# A helical minibinder for a Marinobacter nucleotidyltransferase domain

The target, a nucleotidyltransferase domain-containing protein from Marinobacter, poses a problem of mixed chemistry. Its site combines aliphatic and aromatic side chains with charged groups of both signs, so an 80-residue binder must cover nonpolar surface while accommodating polar neighbours.

Target sequence: MNFGHIIKKMKTEIESCLSGKSNLLAVYGFGSFFRGSNSYSDIDLLVVCRDNSDDALELYYHVLRNLHFKEISTDVPIDITFLSLSEFESQPLRDMAELVPLWRHQ

Starting binder: SEEEEKAVEAAFETVEDVLKNNPVDISDDEAVEELFEKIEKEAEEMKDKYDDPELFERFLEMIQLLKGKLLKFIDRKKRQ

Co-folded model of the target and the binder:
Amino acid sequence: MNFGHIIKKMKTEIESCLSGKSNLLAVYGFGSFFRGSNSYSDIDLLVVCRDNSDDALELYYHVLRNLHFKEISTDVPIDITFLSLSEFESQPLRDMAELVPLWRHQ
Amino acid sequence: SEEEEKAVEAAFETVEDVLKNNPVDISDDEAVEELFEKIEKEAEEMKDKYDDPELFERFLEMIQLLKGKLLKFIDRKKRQ
């Protein structure tokens, strides 16, 4: 399965997992996997939510439970960074200079 | 194996049920401590559901992994 097909499958699974969650705004990929490296040690995802409301912990857990890309990540962990919009806009993110858009709330 | 997958899924369900039944303000340290105590209590009550102690150990291993991820999330939010 080539990289383009992998990304398409990831986008489909993310849409299925997150549709209807109005507090989730976007998901991006970053790090060596999304740069096409053959030497990645994990798959890095950035999830952006609207705010850190009282449901933030349950929302994080929903993403954690349901977003695991079974066909892609059998041997490496998925590393989820979960930020509010204000945190995303204000944080200097060393390894996030090139974000790959995977999903956006419509 | 199917049995190991069921044990992992049961761990996810156990944590989910606790979270749904106990909404918590993550800035409230006492409420967070109580939440994790409830996760431990619910997990230990599952011991009687497993004839094979290796399956219960797999379940508990997953419980500890999930608790660690929740604690890491909470700790990150408190630093912001």
């Amino acid at each position: 399965m080539n990289f383009g097909h992998i990304i398409k499958k990831m986008k489909t699974e993310i849409e299925s997992c997150l549709s209807g969650k109005s507090n989730l705004l976007a998901v991006y990929g970053f790090g060596s996997f999304f740069r096409g490296s053959n030497s990645y040690s994990d798959i890095d995802l950035l999830v952006v939510c609207r705010d850190n409301s009282d449901d933030a912990l349950e929302l994080y857990y929903h993403v954690l439970r349901n977003l695991h890309f079974k066909e892609i990540s059998t041997d490496v962990p998925i590393d989820i960074t979960f930020l509010s919009l204000s945190e995303f806009e204000s944080q200097p993110l060393r390894d996030m200079a090139e974000l790959v858009p995977l999903w956006r709330h419509q | 194996s199917e049995e190991e997958e069921k044990a992992v899924e049961a761990a996810f369900e156990t944590v989910e049920d606790v979270l749904k039944n106990n909404p918590v303000d993550i800035s409230d340290d006492e409420a967070v401590e109580e939440l994790f105590e409830k996760i431990e209590k619910e997990a230990e009550e599952m011991k009687d559901k497993y004839d094979d102690p290796e399956l219960f150990e797999r379940f508990l291993e997953m419980i500890q992994l999930l608790k660690g991820k929740l604690l890491k999330f909470i700790d990150r939010k408190k630093r912001q």

All structures are computed, and every effect reported here rests on how a structure prediction rates the interface, not on measurement.

Initially, binder helix 1 lies against target Tyr61 and Arg65. Helix 3 covers target Leu57, Tyr60 and Leu64 and extends to Asn52, Phe82 and Glu87. Each design carries mutations of the binder and is compared with the reference, the best design up to that point.

## The central patch and its borders

L66Q with L70M on the target: a probable large impairment. In helix 3, Leu66 only grazes target Tyr61 and Leu64, whereas Gln66 rests on Tyr61. Met70 keeps the contact that Leu70 makes with target Leu57 but trades Tyr60 for Tyr61. A polar amide may suit this nonpolar patch poorly, or leaving Tyr60 may be costly; the pair does not separate these explanations.

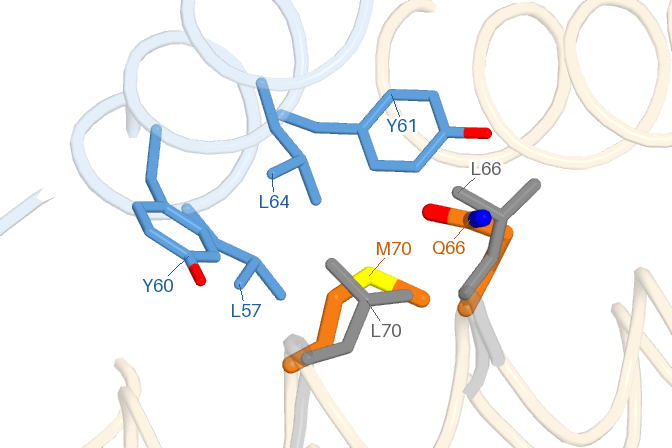
L70M and L66Q near target Leu57, Tyr60, Tyr61 and Leu64, with old side chains gray, new ones orange and target residues blue. Only one of the repeated predictions is pictured each time, with dashes for its possible hydrogen bonds; the text counts only contacts that most of the models share.

The variant with E16W and Q80N shows a large loss in predicted affinity. In the reference, binder Glu16 lies against target Tyr61 and forms a salt bridge with Arg65, while Gln80, beyond helix 3, touches target Glu87. The variant cannot be placed reliably. Replacing a carboxylate with a bulky indole is a plausible cause, but the shorter amide at position 80 may contribute.

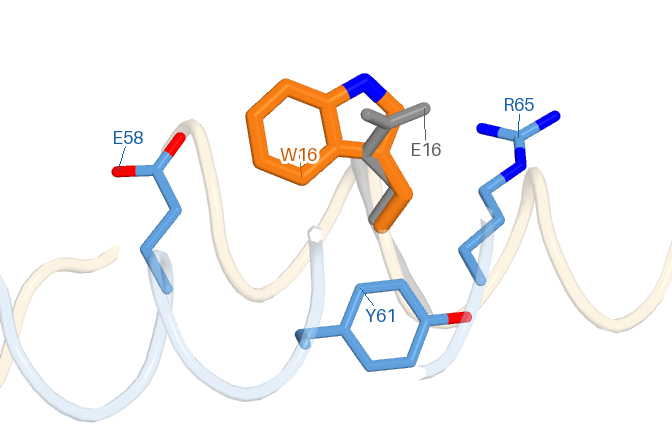
E16W, laid onto the reference pose, beside target Glu58, Tyr61 and Arg65.

If we introduce I26L and K77G, the model gives looser binding. Binder loop residue 26 touches target Leu57 as either isomer. Lys77 in helix 3 hydrogen-bonds to target Asn52 and the Phe82 backbone and pairs with Glu87, whereas Gly77 merely brushes Asn52 and Glu87. Loss of this network is the likelier explanation, although neither mutation is tested alone.

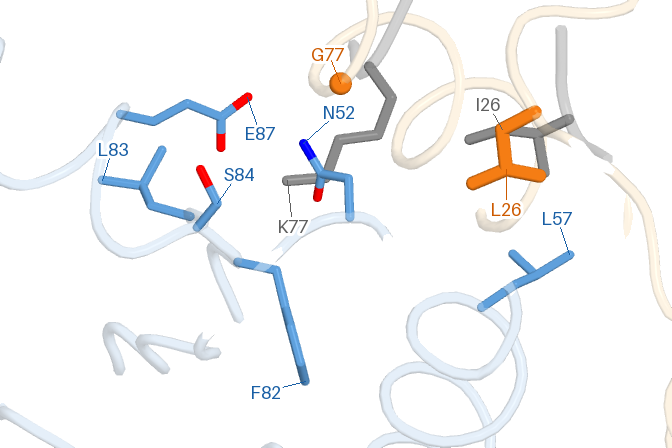
K77G and I26L with target Asn52, Leu57, Phe82, Leu83, Ser84 and Glu87.

A11P seems to hurt predicted binding severely. Binder Ala11 hardly reaches target Tyr61, yet with proline the model finds no dependable arrangement. Proline lacks a backbone amide hydrogen and probably distorts helix 1 just before Phe12, which does engage the target.

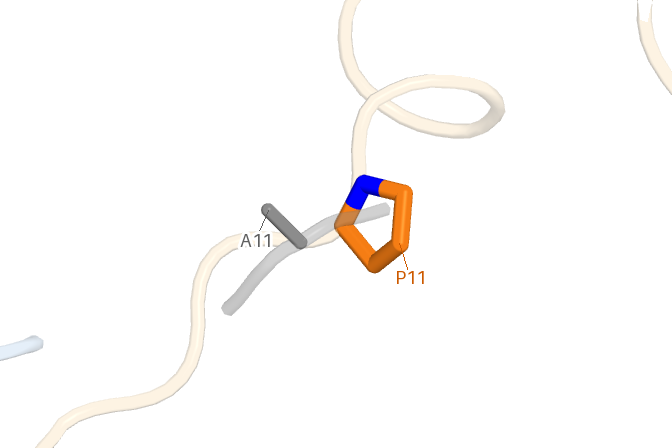
A11P in the binder, laid onto the reference pose.

## Charged contacts of helices 1 and 3

E16S on the target: probably a wash. Binder Ser16 still touches target Tyr61, and a hydrogen bond to Arg65 replaces the salt bridge. A small polar group apparently suffices here, perhaps because binder Glu9 and Glu13 still offer negative charge. The starting design remains the reference.

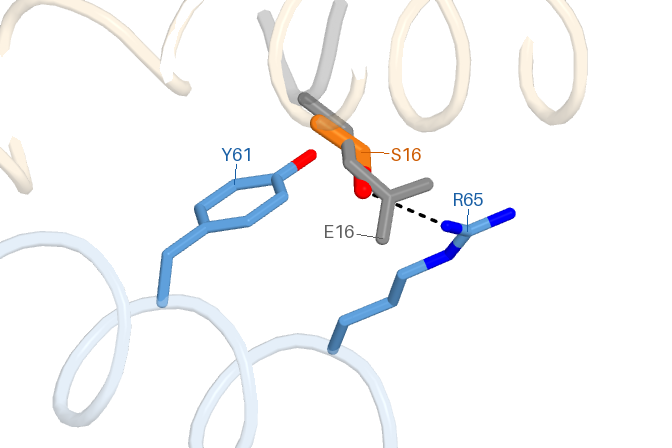
E16S beside target Tyr61 and Arg65.

The variant with E13D and L65Y gains predicted affinity. Asp13 in helix 1 preserves the salt bridge to target Arg65 with a shorter side chain. Binder position 65, in helix 3, has no consistent target contact as leucine or tyrosine. The contacts do not explain the gain, and neither mutation can be credited alone. Both are carried into the new reference.

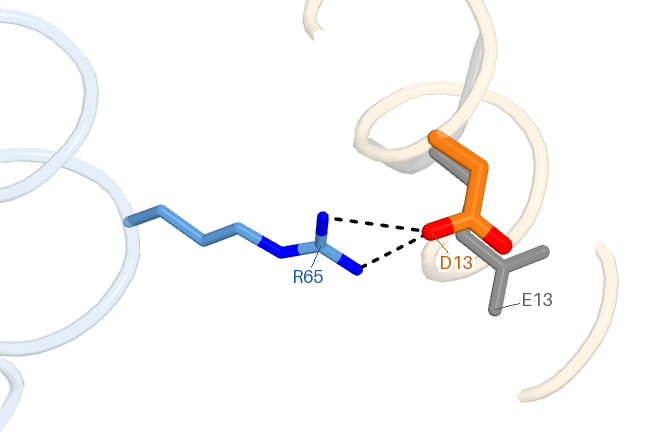
E13D beside target Arg65.

If we introduce E16K and K77F, much looser binding is expected. Lys16 brings positive charge to a position facing target Arg65. The Phe77 side chain cannot reproduce the bonds that Lys77 makes to target Asn52, Phe82 and Glu87. No reliable pose emerges, and either change could be responsible.

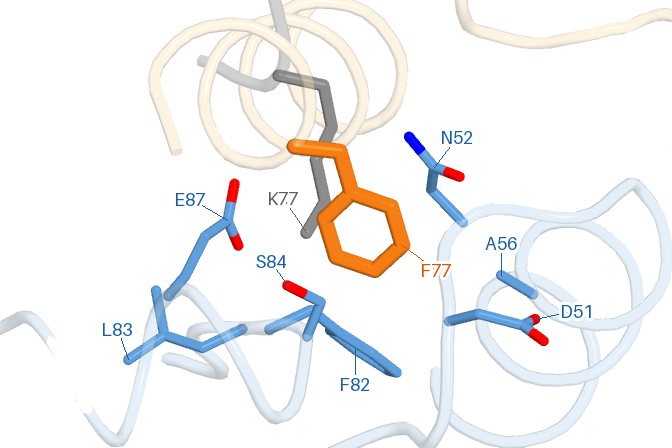
K77F with target Asp51, Asn52, Ala56, Phe82, Leu83, Ser84 and Glu87.

## The surface around target Leu57 and Tyr61

L19I seems not to matter for predicted binding. In helix 1, Ile19 retains the leucine's contacts with target Leu57 and Tyr61 and also reaches Glu58. Binder Lys20 now touches Glu58 too, while Leu66 leaves Tyr61. Either branched side chain appears adequate, and the reference keeps leucine.

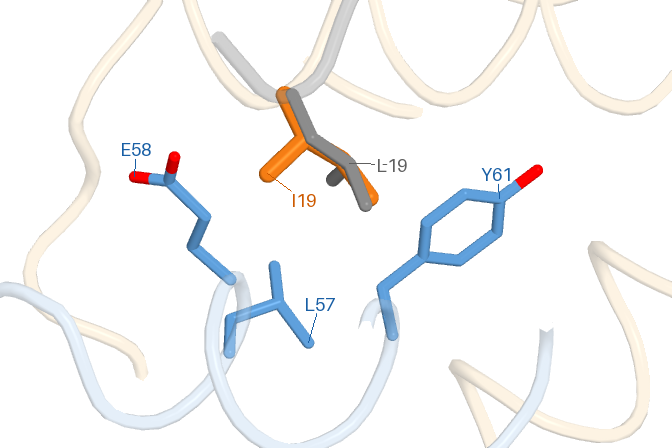
L19I against target Leu57, Glu58 and Tyr61.

I74F on the target: a probable improvement. Both side chains extend from helix 3 onto target Leu57, but the aromatic ring offers a broader nonpolar face. Binder Phe12 gains contact with target Leu64 and Lys69 with Tyr60, while binder Leu19 and Leu70 leave Leu57 and Leu66 leaves Tyr61. The benefit may come from better coverage of Leu57 or from this wider resettling. Phe74 joins the reference.

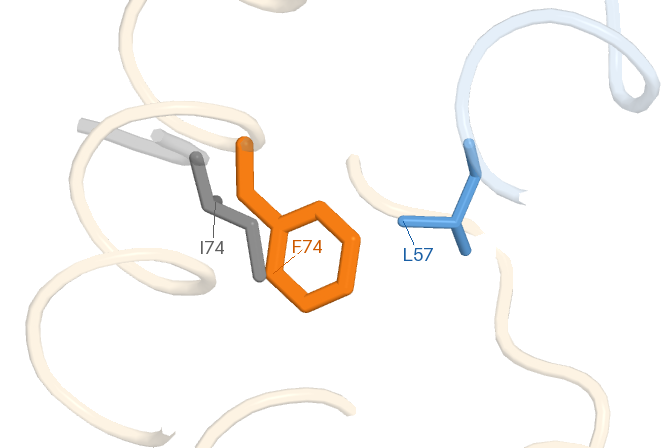
I74F against target Leu57.

Variant F12Y, modelled against the target, gains affinity. Tyr12 in helix 1 keeps the backbone hydrogen bond with target Tyr61 and the packing against Tyr61 and Arg65, but releases Leu64. Elsewhere, binder Ile26 reaches target Asn52, Lys72 forms a salt bridge with target Asp79, and Lys69 exchanges packing on Tyr60 for a backbone hydrogen bond. The added hydroxyl has no evident partner, so the effect may be indirect, through how the binder sits. This design becomes the reference.

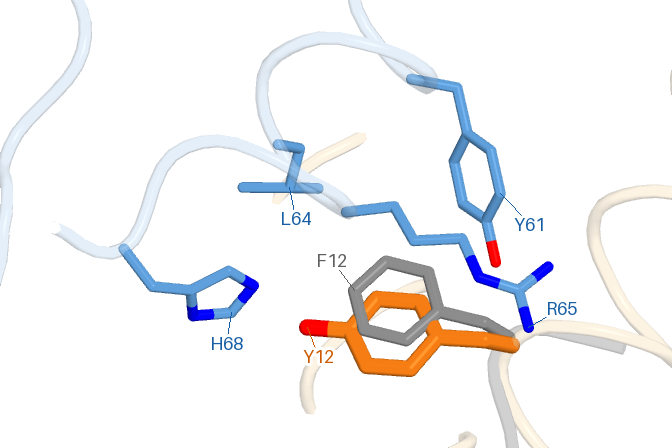
F12Y with target Tyr61, Leu64, Arg65 and His68.

## The target's strand edge and Arg65

If we introduce D13N and R76N, predicted binding holds steady. Binder Asn13 hydrogen-bonds to target Arg65 in place of the salt bridge. In helix 3, Arg76 lies on target Leu83, whereas Asn76 only skims Thr81. Unless the two effects cancel, neither the charge at 13 nor the long side chain at 76 is essential. The reference is unchanged.

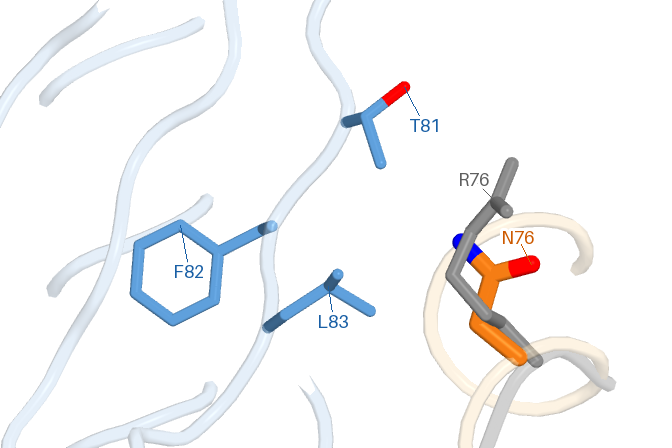
R76N near target Thr81, Phe82 and Leu83.

Y12E seems to hurt predicted binding severely. The mutation removes the binder ring that lies against target Tyr61 and Arg65, and the complex can no longer be modelled with confidence. Although glutamate could in principle pair with arginine, this position appears to need the broad surface that phenylalanine and tyrosine provide.

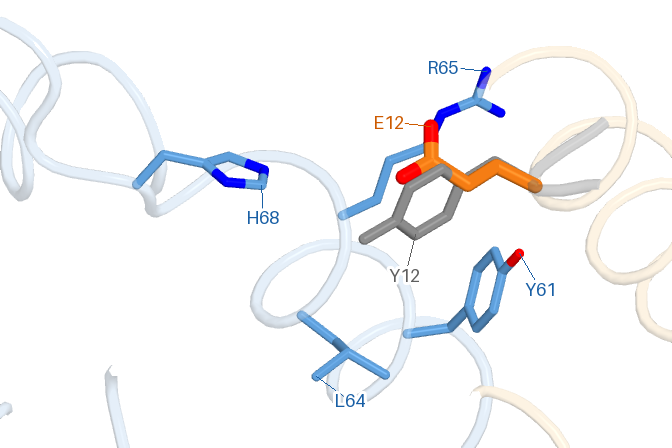
Y12E, laid onto the reference pose, with target Tyr61, Leu64, Arg65 and His68.

E16K alone on the target: a probable impairment. Binder Lys16 loses the glutamate's packing on target Tyr61 and puts a like charge beside Arg65. Binder Tyr12 gains contact with target Leu64 and Lys69 with Tyr60, but the Ile26 contact with target Asn52 and the Lys72 salt bridge disappear, as does Lys77 packing on Glu87. Since neutral serine is tolerated, repulsion explains the result better than the missing salt bridge. The larger loss seen earlier suggests that K77F adds its own cost, though the references differ.

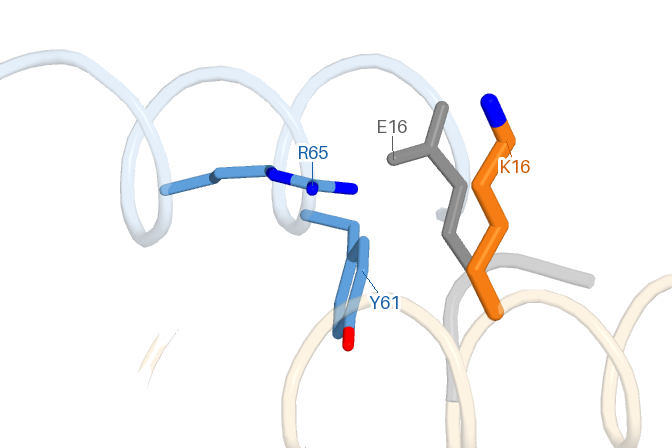
E16K beside target Tyr61 and Arg65.

## Along binder helices 1 and 2

Variant K6A shows essentially no change in computed affinity. Neither residue at this early position of helix 1 holds a contact with the target, so removing the charge probably leaves the interface undisturbed. Lys6 is retained.

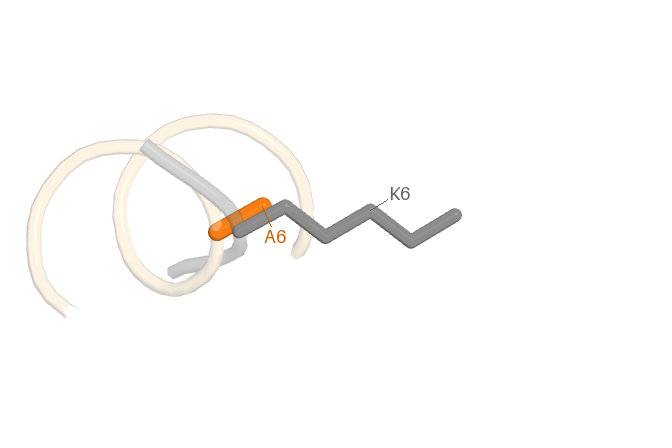
K6A in binder helix 1.

If we introduce D13L, the prediction is much looser binding. Leucine loses the salt bridge to target Arg65 and finds no lasting contact of its own. The binder shifts, and its Tyr12 stops packing on target Tyr61. Glutamate, aspartate and asparagine can all bond with the arginine, which suggests that a polar partner here helps hold helix 1 in place.

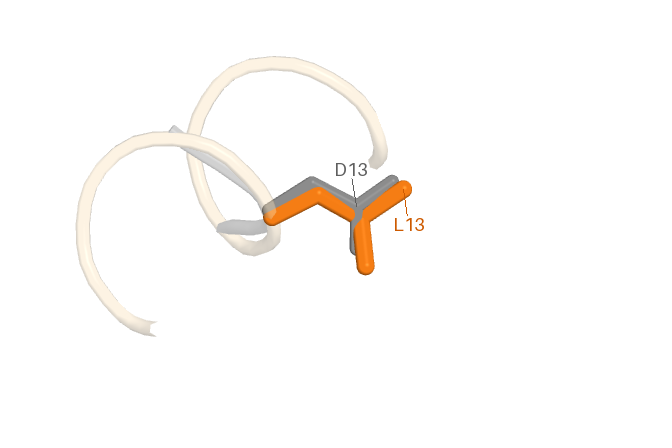
D13L, with the reference binder laid onto the new pose.

E42K seems not to matter for modelled binding. Binder position 42 lies in helix 2 and engages the target in neither form, which probably explains why a charge reversal is tolerated. It is not adopted.

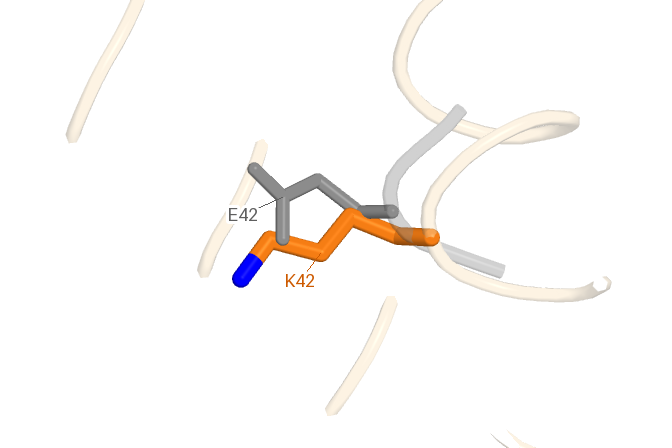
E42K in binder helix 2.

T14V on the target: probably a wash. Valine replaces a hydroxyl with a methyl group in helix 1, and neither side chain makes a persistent target contact. The reference keeps Thr14.

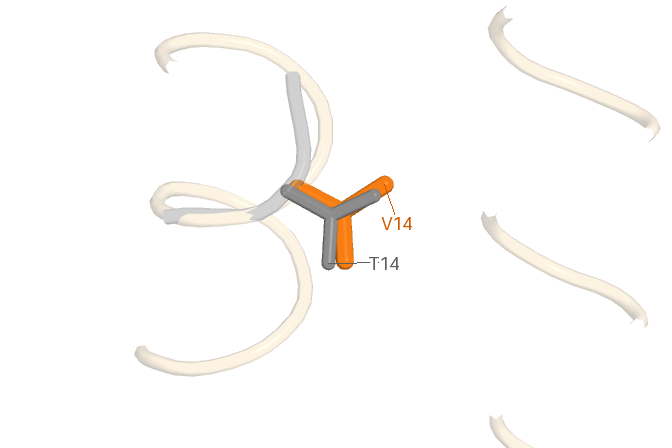
T14V in binder helix 1.

## The assembled interface

The best design carries F12Y, E13D, L65Y and I74F. Its interface is modelled with confidence, and it is predicted to bind far better than the starting design.

Final binder: SEEEEKAVEAAYDTVEDVLKNNPVDISDDEAVEELFEKIEKEAEEMKDKYDDPELFERFLEMIQYLKGKLLKFFDRKKRQ

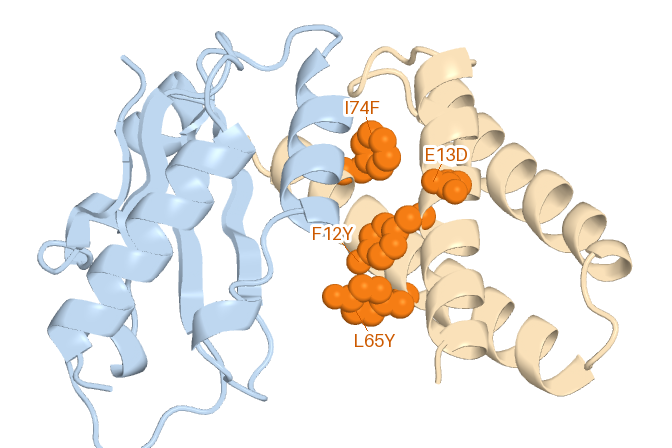
The final complex, with the target pale blue, the binder pale orange and the mutated side chains as orange spheres.

The predictions favor aromatic side chains on the target's helical surface: tyrosine at binder position 12, against target Tyr61 and Arg65, and phenylalanine at 74, on target Leu57. Binder Phe73, never varied, spans target Ala56, Leu57, Tyr60 and Phe82. Position 19 accepts leucine or isoleucine, while positions 66 and 70 are best left as leucines on the evidence of one paired change.

Around target Arg65, the predictions favor acidic or small polar partners at binder positions 13 and 16, alongside Glu9. At the other end of the site they favor keeping Lys77 for target Asn52, the Phe82 backbone and Glu87, although that position is only changed together with others. Binder Lys72 adds a salt bridge to target Asp79. The changes to avoid are proline at 11, glutamate at 12, leucine at 13, and lysine or possibly tryptophan at 16.